# Tuning a nanobody against a MarR family regulator

The target is a MarR family transcriptional regulator from Cupriavidus.

Target sequence: MHAAALALGLAIQRAHAGLRLKLDDELGRRHGIGLTDFALLDHLDSSGGQSALAELMTPLGLQRSAVLKRVLTLEKIGLVARCGLGTSRSVALRPAARAVVSMARETVASICAGAATTLGPSDMDALPAALRTFAAAPGLRLA

Starting nanobody, numbered sequentially along the chain: EVQLVESGGGLVQAGGSLRLSCVASGITIEGLPLAWYRQPPGNERDWVATITEEGTDYADSVKGRFTVSRDNAKNTLYLQMNSLEPEDTATYYCWDWNNIIWGQGTLVTVSS

Structure prediction before any mutation:
């Protein structure tokens, strides 16, 4: 049990590290953004184009200060705008961001499809559900 | 090969106007999300203006003074810059969000 759990955790870490490196590189070259930037923009687009800054922490797996750093970078390049006051600030997509998200989704999907060609059909069906179950485990929550 | 070539920069006195051009080749710009950025000496590139199918958008620092437009027949993006200030001194670049290319830039210097 402990050895198998350790092996699972290390496999997830290694798979994520490789994917992150590839996606950061490709998104940077193709769209001028990183993977975390894409996840932020994608979340905003799926949330009606706007979200409170505090609500971005969980989907990104980031503390507030790290989220703010990404928002400021995206604001500087014209993809988002901050609204509201102080700690109640929200973040909204600027018009160009919808086009960028659409193109970046295609890039991410293409790279992931290429990586997934080494998986069998049963793994493709089962792995996302297993990983969602693992990620939702109470033991991974911070106190 | 996709290329963007900026022109129209130069030296102008504060309060003056310039019109920048960005001629595209290897792509058709109609329908593409395009932008102008600028890089002041010794600083990072900053977003200036965007044009999409749905309209235009501007950074607060240039709103009301700058106008982005395009001429699809000439495959050219424009930036009309009015009421120029010394703080507008920068190298101006056009940007294509679809093909992820920068032009070589055109220098605008605004003297006080």
């Amino acid at each position: 049990m402990h050895a198998a759990a350790l092996a699972l955790g290390l496999a997830i870490q290694r798979a994520h590290a490789g994917l992150r490196l590839k996606l950061d590189d490709e998104l940077g070259r193709r769209h001028g953004i990183g993977l975390t930037d894409f996840a932020l923009l994608d979340h905003l687009d799926s949330s009606g184009g706007q979200s409170a800054l505090a609500e971005l922490m969980t989907p990104l797996g980031l503390q507030r200060s790290a989220v703010l750093k990404r928002v400021l970078t995206l604001e500087k390049i014209g993809l988002v705008a901050r609204c509201g006051l102080g700690t109640s600030r929200s973040v909204a997509l600027r018009p160009a961001a919808r086009a960028v998200v659409s193109m970046a989704r295609e890039t991410v999907a293409s790279i992931c499809a290429g990586a997934a060609t080494t998986l069998g059909p049963s793994d493709m069906d089962a792995l996302p559900a297993a990983l969602r179950t693992f990620a939702a485990a109470p033991g991974l929550r911070l106190a | 090969e996709v290329q963007l070539v900026e022109s129209g920069g130069g030296l102008v006195q504060a309060g003056g106007s310039l019109r920048l051009s960005c001629v595209a080749s290897g792509i058709t710009i109609e329908g593409l999300p395009l932008a102008w950025y600028r890089q002041p000496p010794g600083n990072e590139r900053d977003w200036v203006a965007t044009i999409t199918e749905e309209g235009t958008d501007y950074a607060d620092s240039v709103k009301g003074r700058f106008t982005v437009s395009r001429d699809n027949a000439k495959n050219t993006l424009y930036l009309q810059m009015n009421s120029l200030e010394p703080e507008d001194t920068a190298t101006y670049y056009c940007w294509d969000w679809n093909n992820i290319i920068w032009g070589q830039g055109t220098l605008v210097t605004v003297s006080s």

All structures and binding outcomes here are computed predictions, not measurements.

## Round 1

Q: After D57→N and W97→F, how does the binder compare with the running best, for now the starting design?

A: It is predicted to bind far worse. Originally, D57 in the binder's CDR2 loop forms a salt bridge with target R94, while W97 in CDR3 rests against target L79 and V100. Asparagine drops the charge and phenylalanine offers less hydrophobic surface. Either could matter, but the variant cannot be placed reliably, so its contacts are unknown. Neither change is kept.

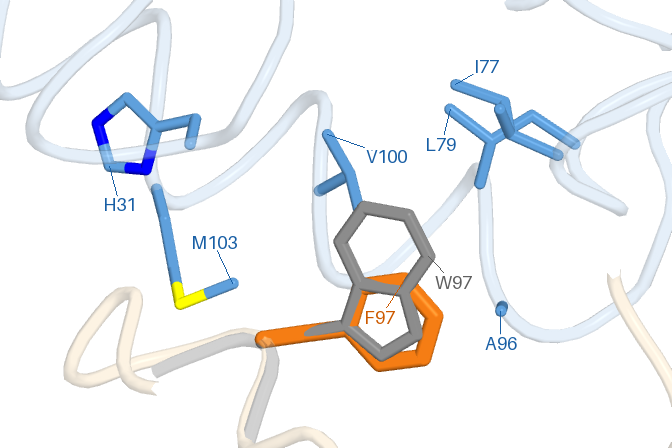
W97→F overlaid on the earlier pose, with the old side chain gray, the new one orange and target residues, including L79 and V100, blue. The close-ups each come from a single predicted structure, whose polar contacts are dashed; the text counts only contacts that most of the models share.

## Round 2

Q: How does T50→Y with N98→K fare?

A: Far worse, by prediction. The binder's T50 (CDR2) only grazes target A96, and its N98 (CDR3) leans on target M103. Tyrosine may be too bulky, or lysine's charge may be unwelcome beside methionine. With no dependable pose, these remain guesses. Both are dropped.

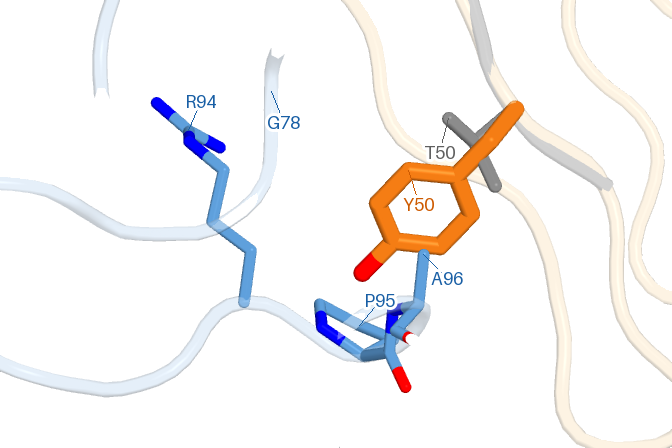
T50→Y overlaid on the earlier pose, near target R94, P95 and A96.

## Round 3

Q: Do P33→M and D57→N reduce the binder's hold on the target?

A: Yes, the modelled hold falls sharply, and the pair is discarded. The binder's P33 (CDR1) sits against target A99, and methionine replaces its rigid ring with a flexible chain. Asparagine again removes the charge facing target R94, a plausible cause shared with round 1, though the uncertain pose cannot confirm it.

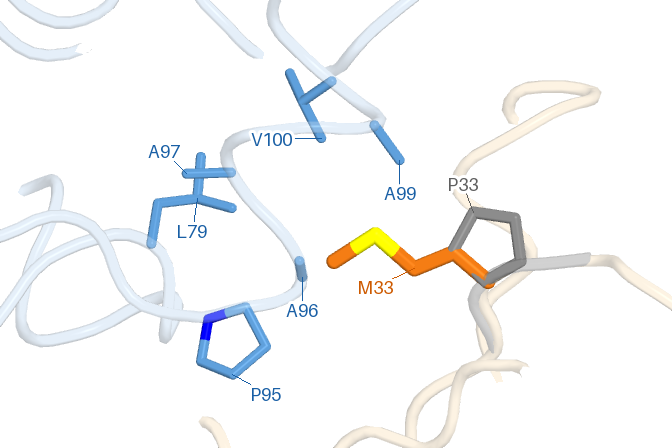
P33→M overlaid on the earlier pose, near target A96, A99 and V100.

## Round 4

Q: Good or bad for binding: E54→V with Y58→R?

A: Very bad, in the prediction, so neither stays. In the binder's CDR2, E54 makes a salt bridge with target R98, and Y58 brushes target R94. The changes remove a negative charge and add a positive one near two arginines. Repulsion is a reasonable suspect, although no trustworthy pose emerges.

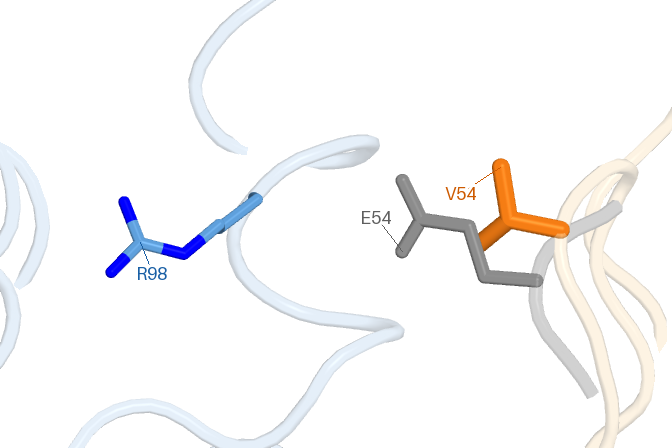
E54→V beside target R98.

## Round 5

Q: Following E54→D and D57→T, how does binding compare with the running best?

A: It is computed to be far worse, and both are set aside. These changes affect both of the binder's CDR2 salt bridges. Aspartate keeps the charge facing target R98 but shortens its reach, while threonine has no charge to offer target R94. The variant's placement is too uncertain to show which matters.

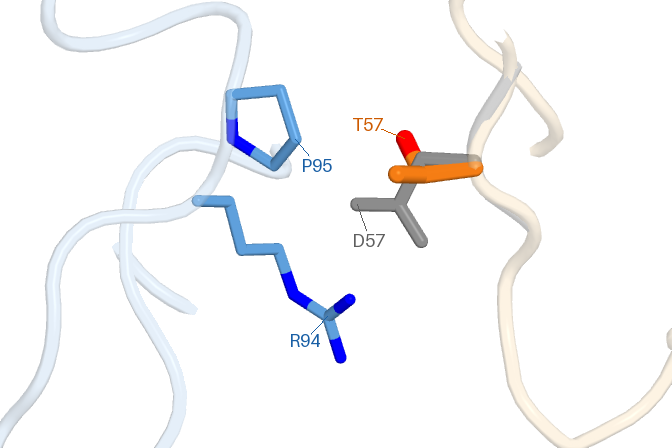
D57→T overlaid on the earlier pose, beside target R94 and P95.

## Round 6

Q: How would you sum up the variant with P33→D and D57→K?

A: It fares far worse in the model, with no credible pose, and is dropped. Aspartate puts a charge where the binder's proline met the nonpolar target A99. Lysine turns the attraction to target R94 into likely repulsion. Either mismatch could account for the loss.

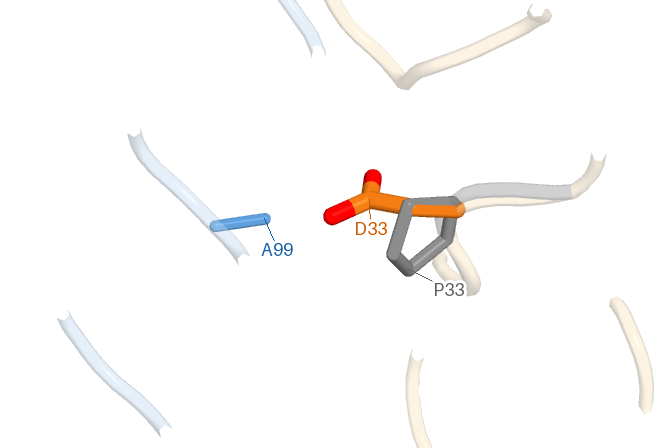
P33→D overlaid on the earlier pose, beside target A99.

## Round 7

Q: Might D57→M and I100→F loosen the binder's hold?

A: Yes, the predicted hold is much reduced, so neither is kept. The binder's I100 (CDR3) lies along target R29, R30 and H31, at the end of a helix. A rigid aromatic ring may fit poorly there, but methionine also forfeits the salt bridge to target R94. The new contacts cannot be resolved.

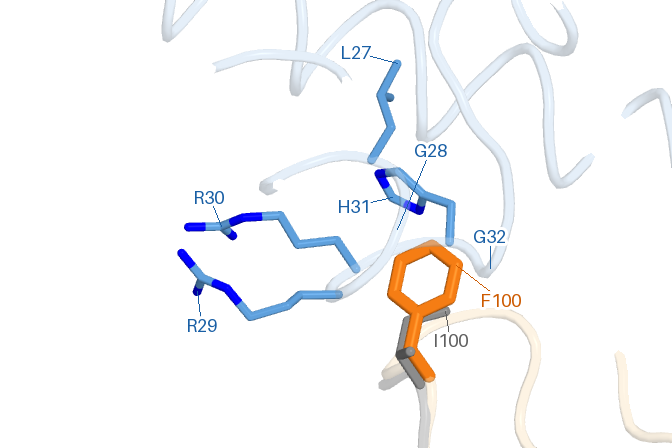
I100→F overlaid on the earlier pose, near target R29, R30 and H31.

## Round 8

Q: Are D57→V and W97→S good or bad for binding?

A: Bad, by prediction, though less severely than the earlier pairs. Valine cannot pair with the charge of target R94, and little serine cannot cover target L79 and V100 as tryptophan does. The pose is again unreliable, leaving the milder loss unexplained. The running best stands.

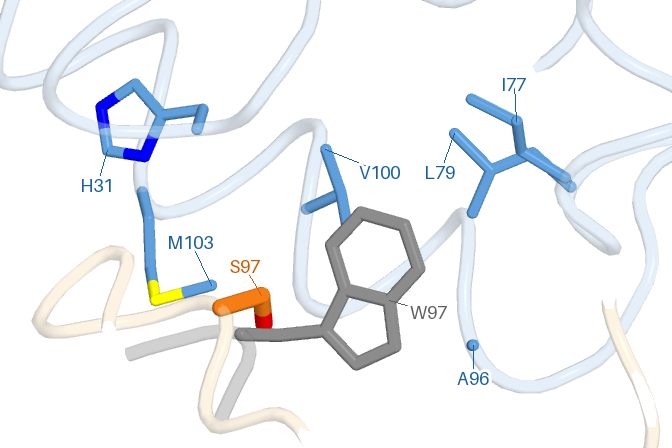
W97→S overlaid on the earlier pose, near target L79, V100 and M103.

## Round 9

Q: With E54→G and I100→R, how does the binder compare?

A: Its predicted binding is far worse, and both changes go. Glycine removes the side chain that reached target R98 and may loosen CDR2. Arginine brings a positive charge to where the binder's isoleucine met target R29 and R30. Like charges may repel here, though there is no firm pose to inspect.

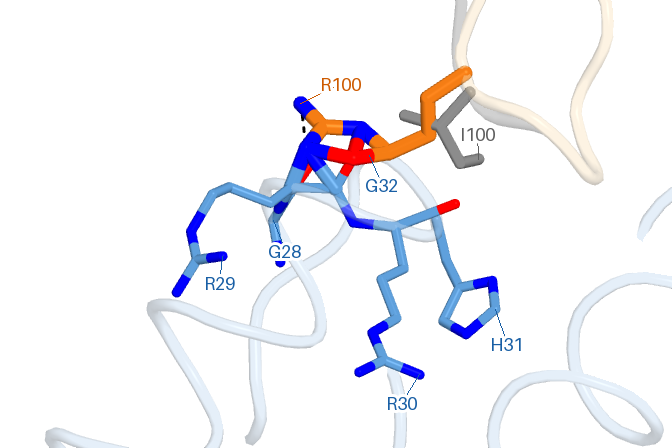
I100→R beside target R29, R30 and H31.

## Round 10

Q: Briefly, how does P33→D with I100→M fare?

A: Far worse, as modelled, so it is not carried forward. Methionine keeps the binder hydrophobic beside target R29 to H31, but lacks isoleucine's branching. Aspartate again sets a charge against target A99. The variant finds no convincing placement even with both CDR2 acids retained, suggesting that those alone are not enough.

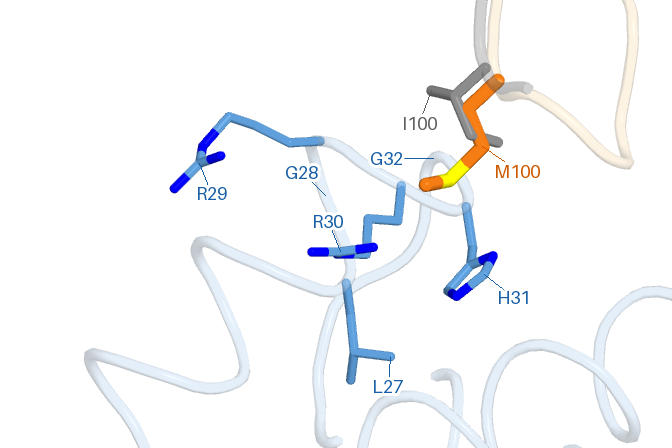
I100→M overlaid on the earlier pose, near target R29, R30 and H31.

## Round 11

Q: Do D57→S and I100→Y weaken the hold on the target?

A: Yes, the computed hold drops steeply, and neither is retained. Serine can form hydrogen bonds but cannot replace the binder's salt bridge to target R94. Tyrosine brings another large ring to the patch around target H31. The pose is too doubtful to separate their effects.

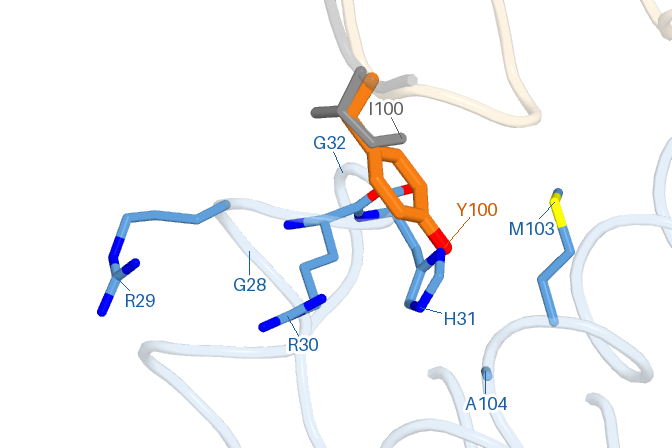
I100→Y overlaid on the earlier pose, near target R30, H31 and M103.

## Round 12

Q: Good or bad for binding: D57→E with W97→N?

A: Very bad, says the prediction, and the pair is dropped. Glutamate preserves the charge facing target R94 but is longer. Asparagine puts a small polar group where tryptophan covered target L79 and V100. Lost hydrophobic contact could suffice, so this variant, with no reliable pose, says little about glutamate itself.

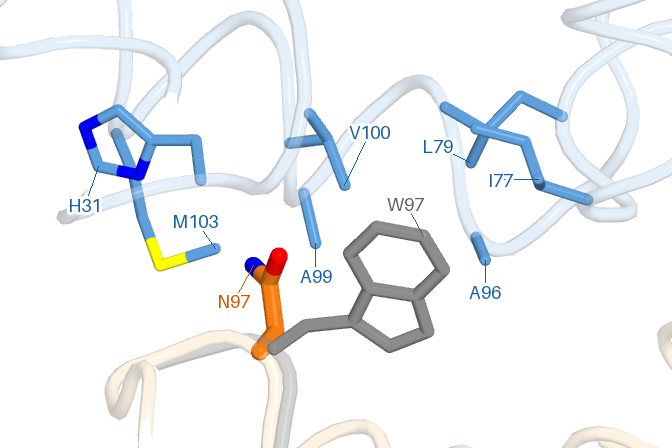
W97→N overlaid on the earlier pose, near target L79, A96 and V100.

## Round 13

Q: After E54→W and W97→M, how does binding compare with the running best?

A: It is expected to be far worse, so the starting design remains. Tryptophan replaces the binder's charged partner for target R98 with neutral bulk. Methionine is hydrophobic enough for target L79 and V100, but may miss the broad, flat ring it replaces. No dependable pose is available to check.

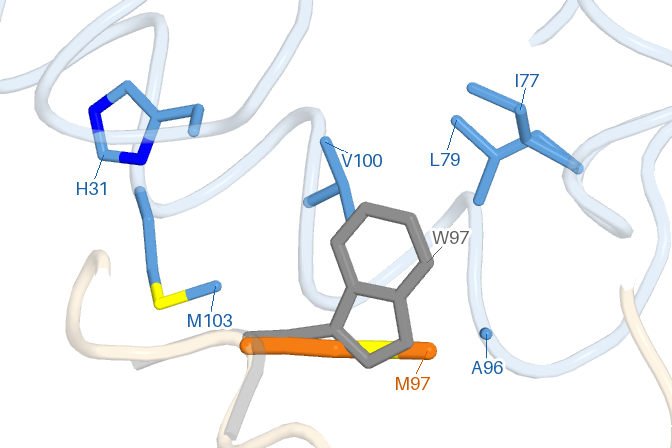
W97→M overlaid on the earlier pose, near target I77, L79 and V100.

## Round 14

Q: In short, how does T28→S with I100→L fare?

A: It fares better in the prediction, and the pair enters the running best. Binder position 28 (CDR1) has no lasting target contact as either threonine or serine. At position 100, isoleucine met target R29, R30 and H31, whereas leucine meets R30, H31 and G32. Leucine branches farther from the backbone, which may suit the spot where the helix becomes a loop. That is a tempting explanation, but an indirect effect of serine cannot be excluded.

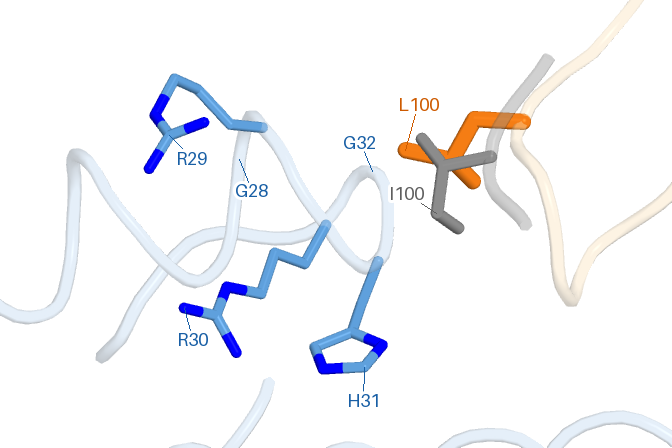
I100→L beside target R29, R30, H31 and G32.

## Round 15

Q: Do W97→L and L100→Y reduce the hold of this new running best?

A: Yes, the predicted hold is reduced, and neither is kept. Leucine at binder position 97 still touches target V100 but loses L79. Tyrosine at 100 keeps target R30 and H31 but loses G32. Both losses could contribute: the first site seems to need tryptophan's span, and the second a more compact shape.

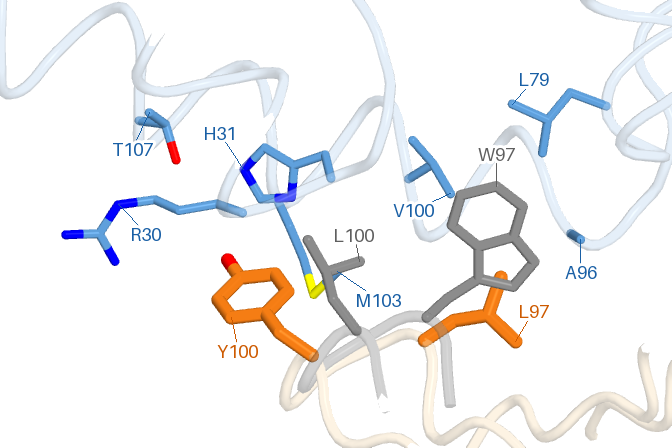
W97→L and L100→Y, with target R30, H31, L79 and V100.

## Round 16

Q: Are P33→L and E54→D good or bad for binding?

A: Very good, by prediction, and both join the running best. The binder's P33 touched target A99, whereas L33 settles against A96 on the same helix. A branched hydrophobic side chain may fit this surface better than proline, flexible methionine or charged aspartate.

By now the binder's E54 has lost its salt bridge and only skims target P95 and R98, and D54 makes no persistent contact. The contacts therefore point toward leucine, although neither change is tested alone. E54→D also appeared in round 5's loss, so its partner change or the surrounding design evidently matters.

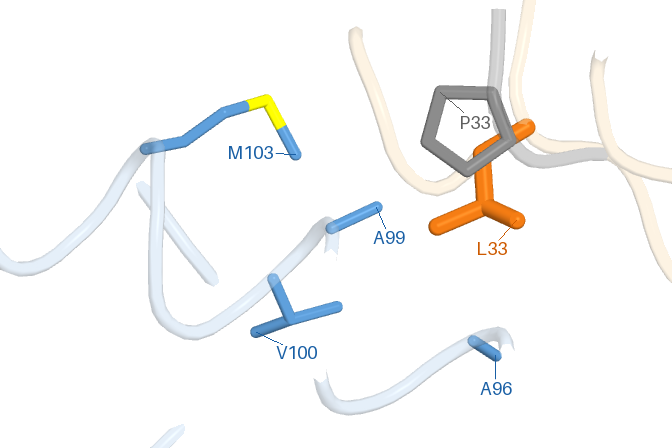
P33→L near target A96, A99 and V100.

## Round 17

Q: Following Y58→D and N98→Q, how does the binder compare with the running best?

A: It is predicted to bind comparably, and the pair is not adopted. Aspartate at binder position 58 only grazes target R94, as tyrosine did, gaining no salt bridge. N98 now just brushes target M103, and the longer glutamine adds only a faint touch on target R30. Such marginal contacts fit the lack of effect.

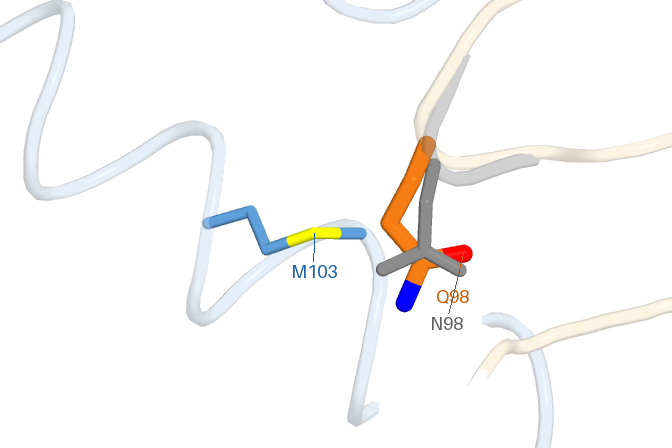
N98→Q beside target M103.

## What this target wants

The best design overall comes from round 16 and carries T28→S, P33→L, E54→D and I100→L. It is predicted to bind far better than the start, with moderate confidence in the interface.

Final sequence: EVQLVESGGGLVQAGGSLRLSCVASGISIEGLLLAWYRQPPGNERDWVATITEDGTDYADSVKGRFTVSRDNAKNTLYLQMNSLEPEDTATYYCWDWNNLIWGQGTLVTVSS

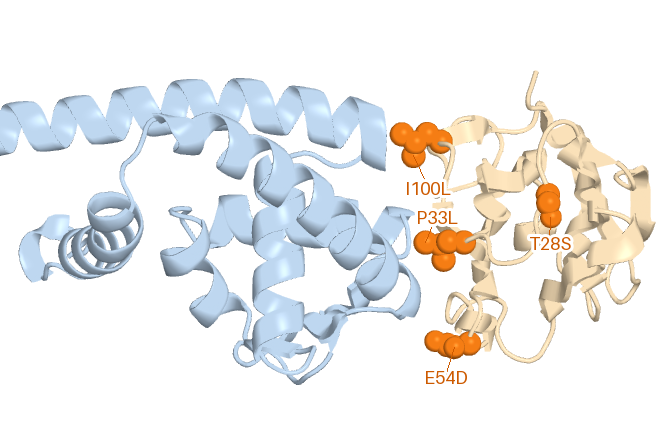
The final complex, with the target pale blue, the binder pale orange and side chains that differ from the start as orange spheres.

The predictions favor three hydrophobic contacts from the binder's loops: L33 against target A96, the broad W97 across target L79 and V100, and the compact L100 against target R30, H31 and G32. They also favor D57, which forms a salt bridge with target R94 and rests against P95. Every variant replacing D57 or W97 does worse, though always alongside a second change.

The binder's framework supplies the rest, and no round alters it. Y37 hydrogen bonds to the backbone of target I77, E44 touches target K76, and D46 forms a salt bridge with that lysine. W47 makes a backbone hydrogen bond to K76 and lies against target I77, G78 and R94.

Binder positions 28, 54, 58 and 98 end up with little or no contact, though that does not make every substitution safe. The modelled results argue against giving up D57, shrinking W97, placing a charge at 33 or an aromatic ring at 100, and adding positive charge near the target's arginines.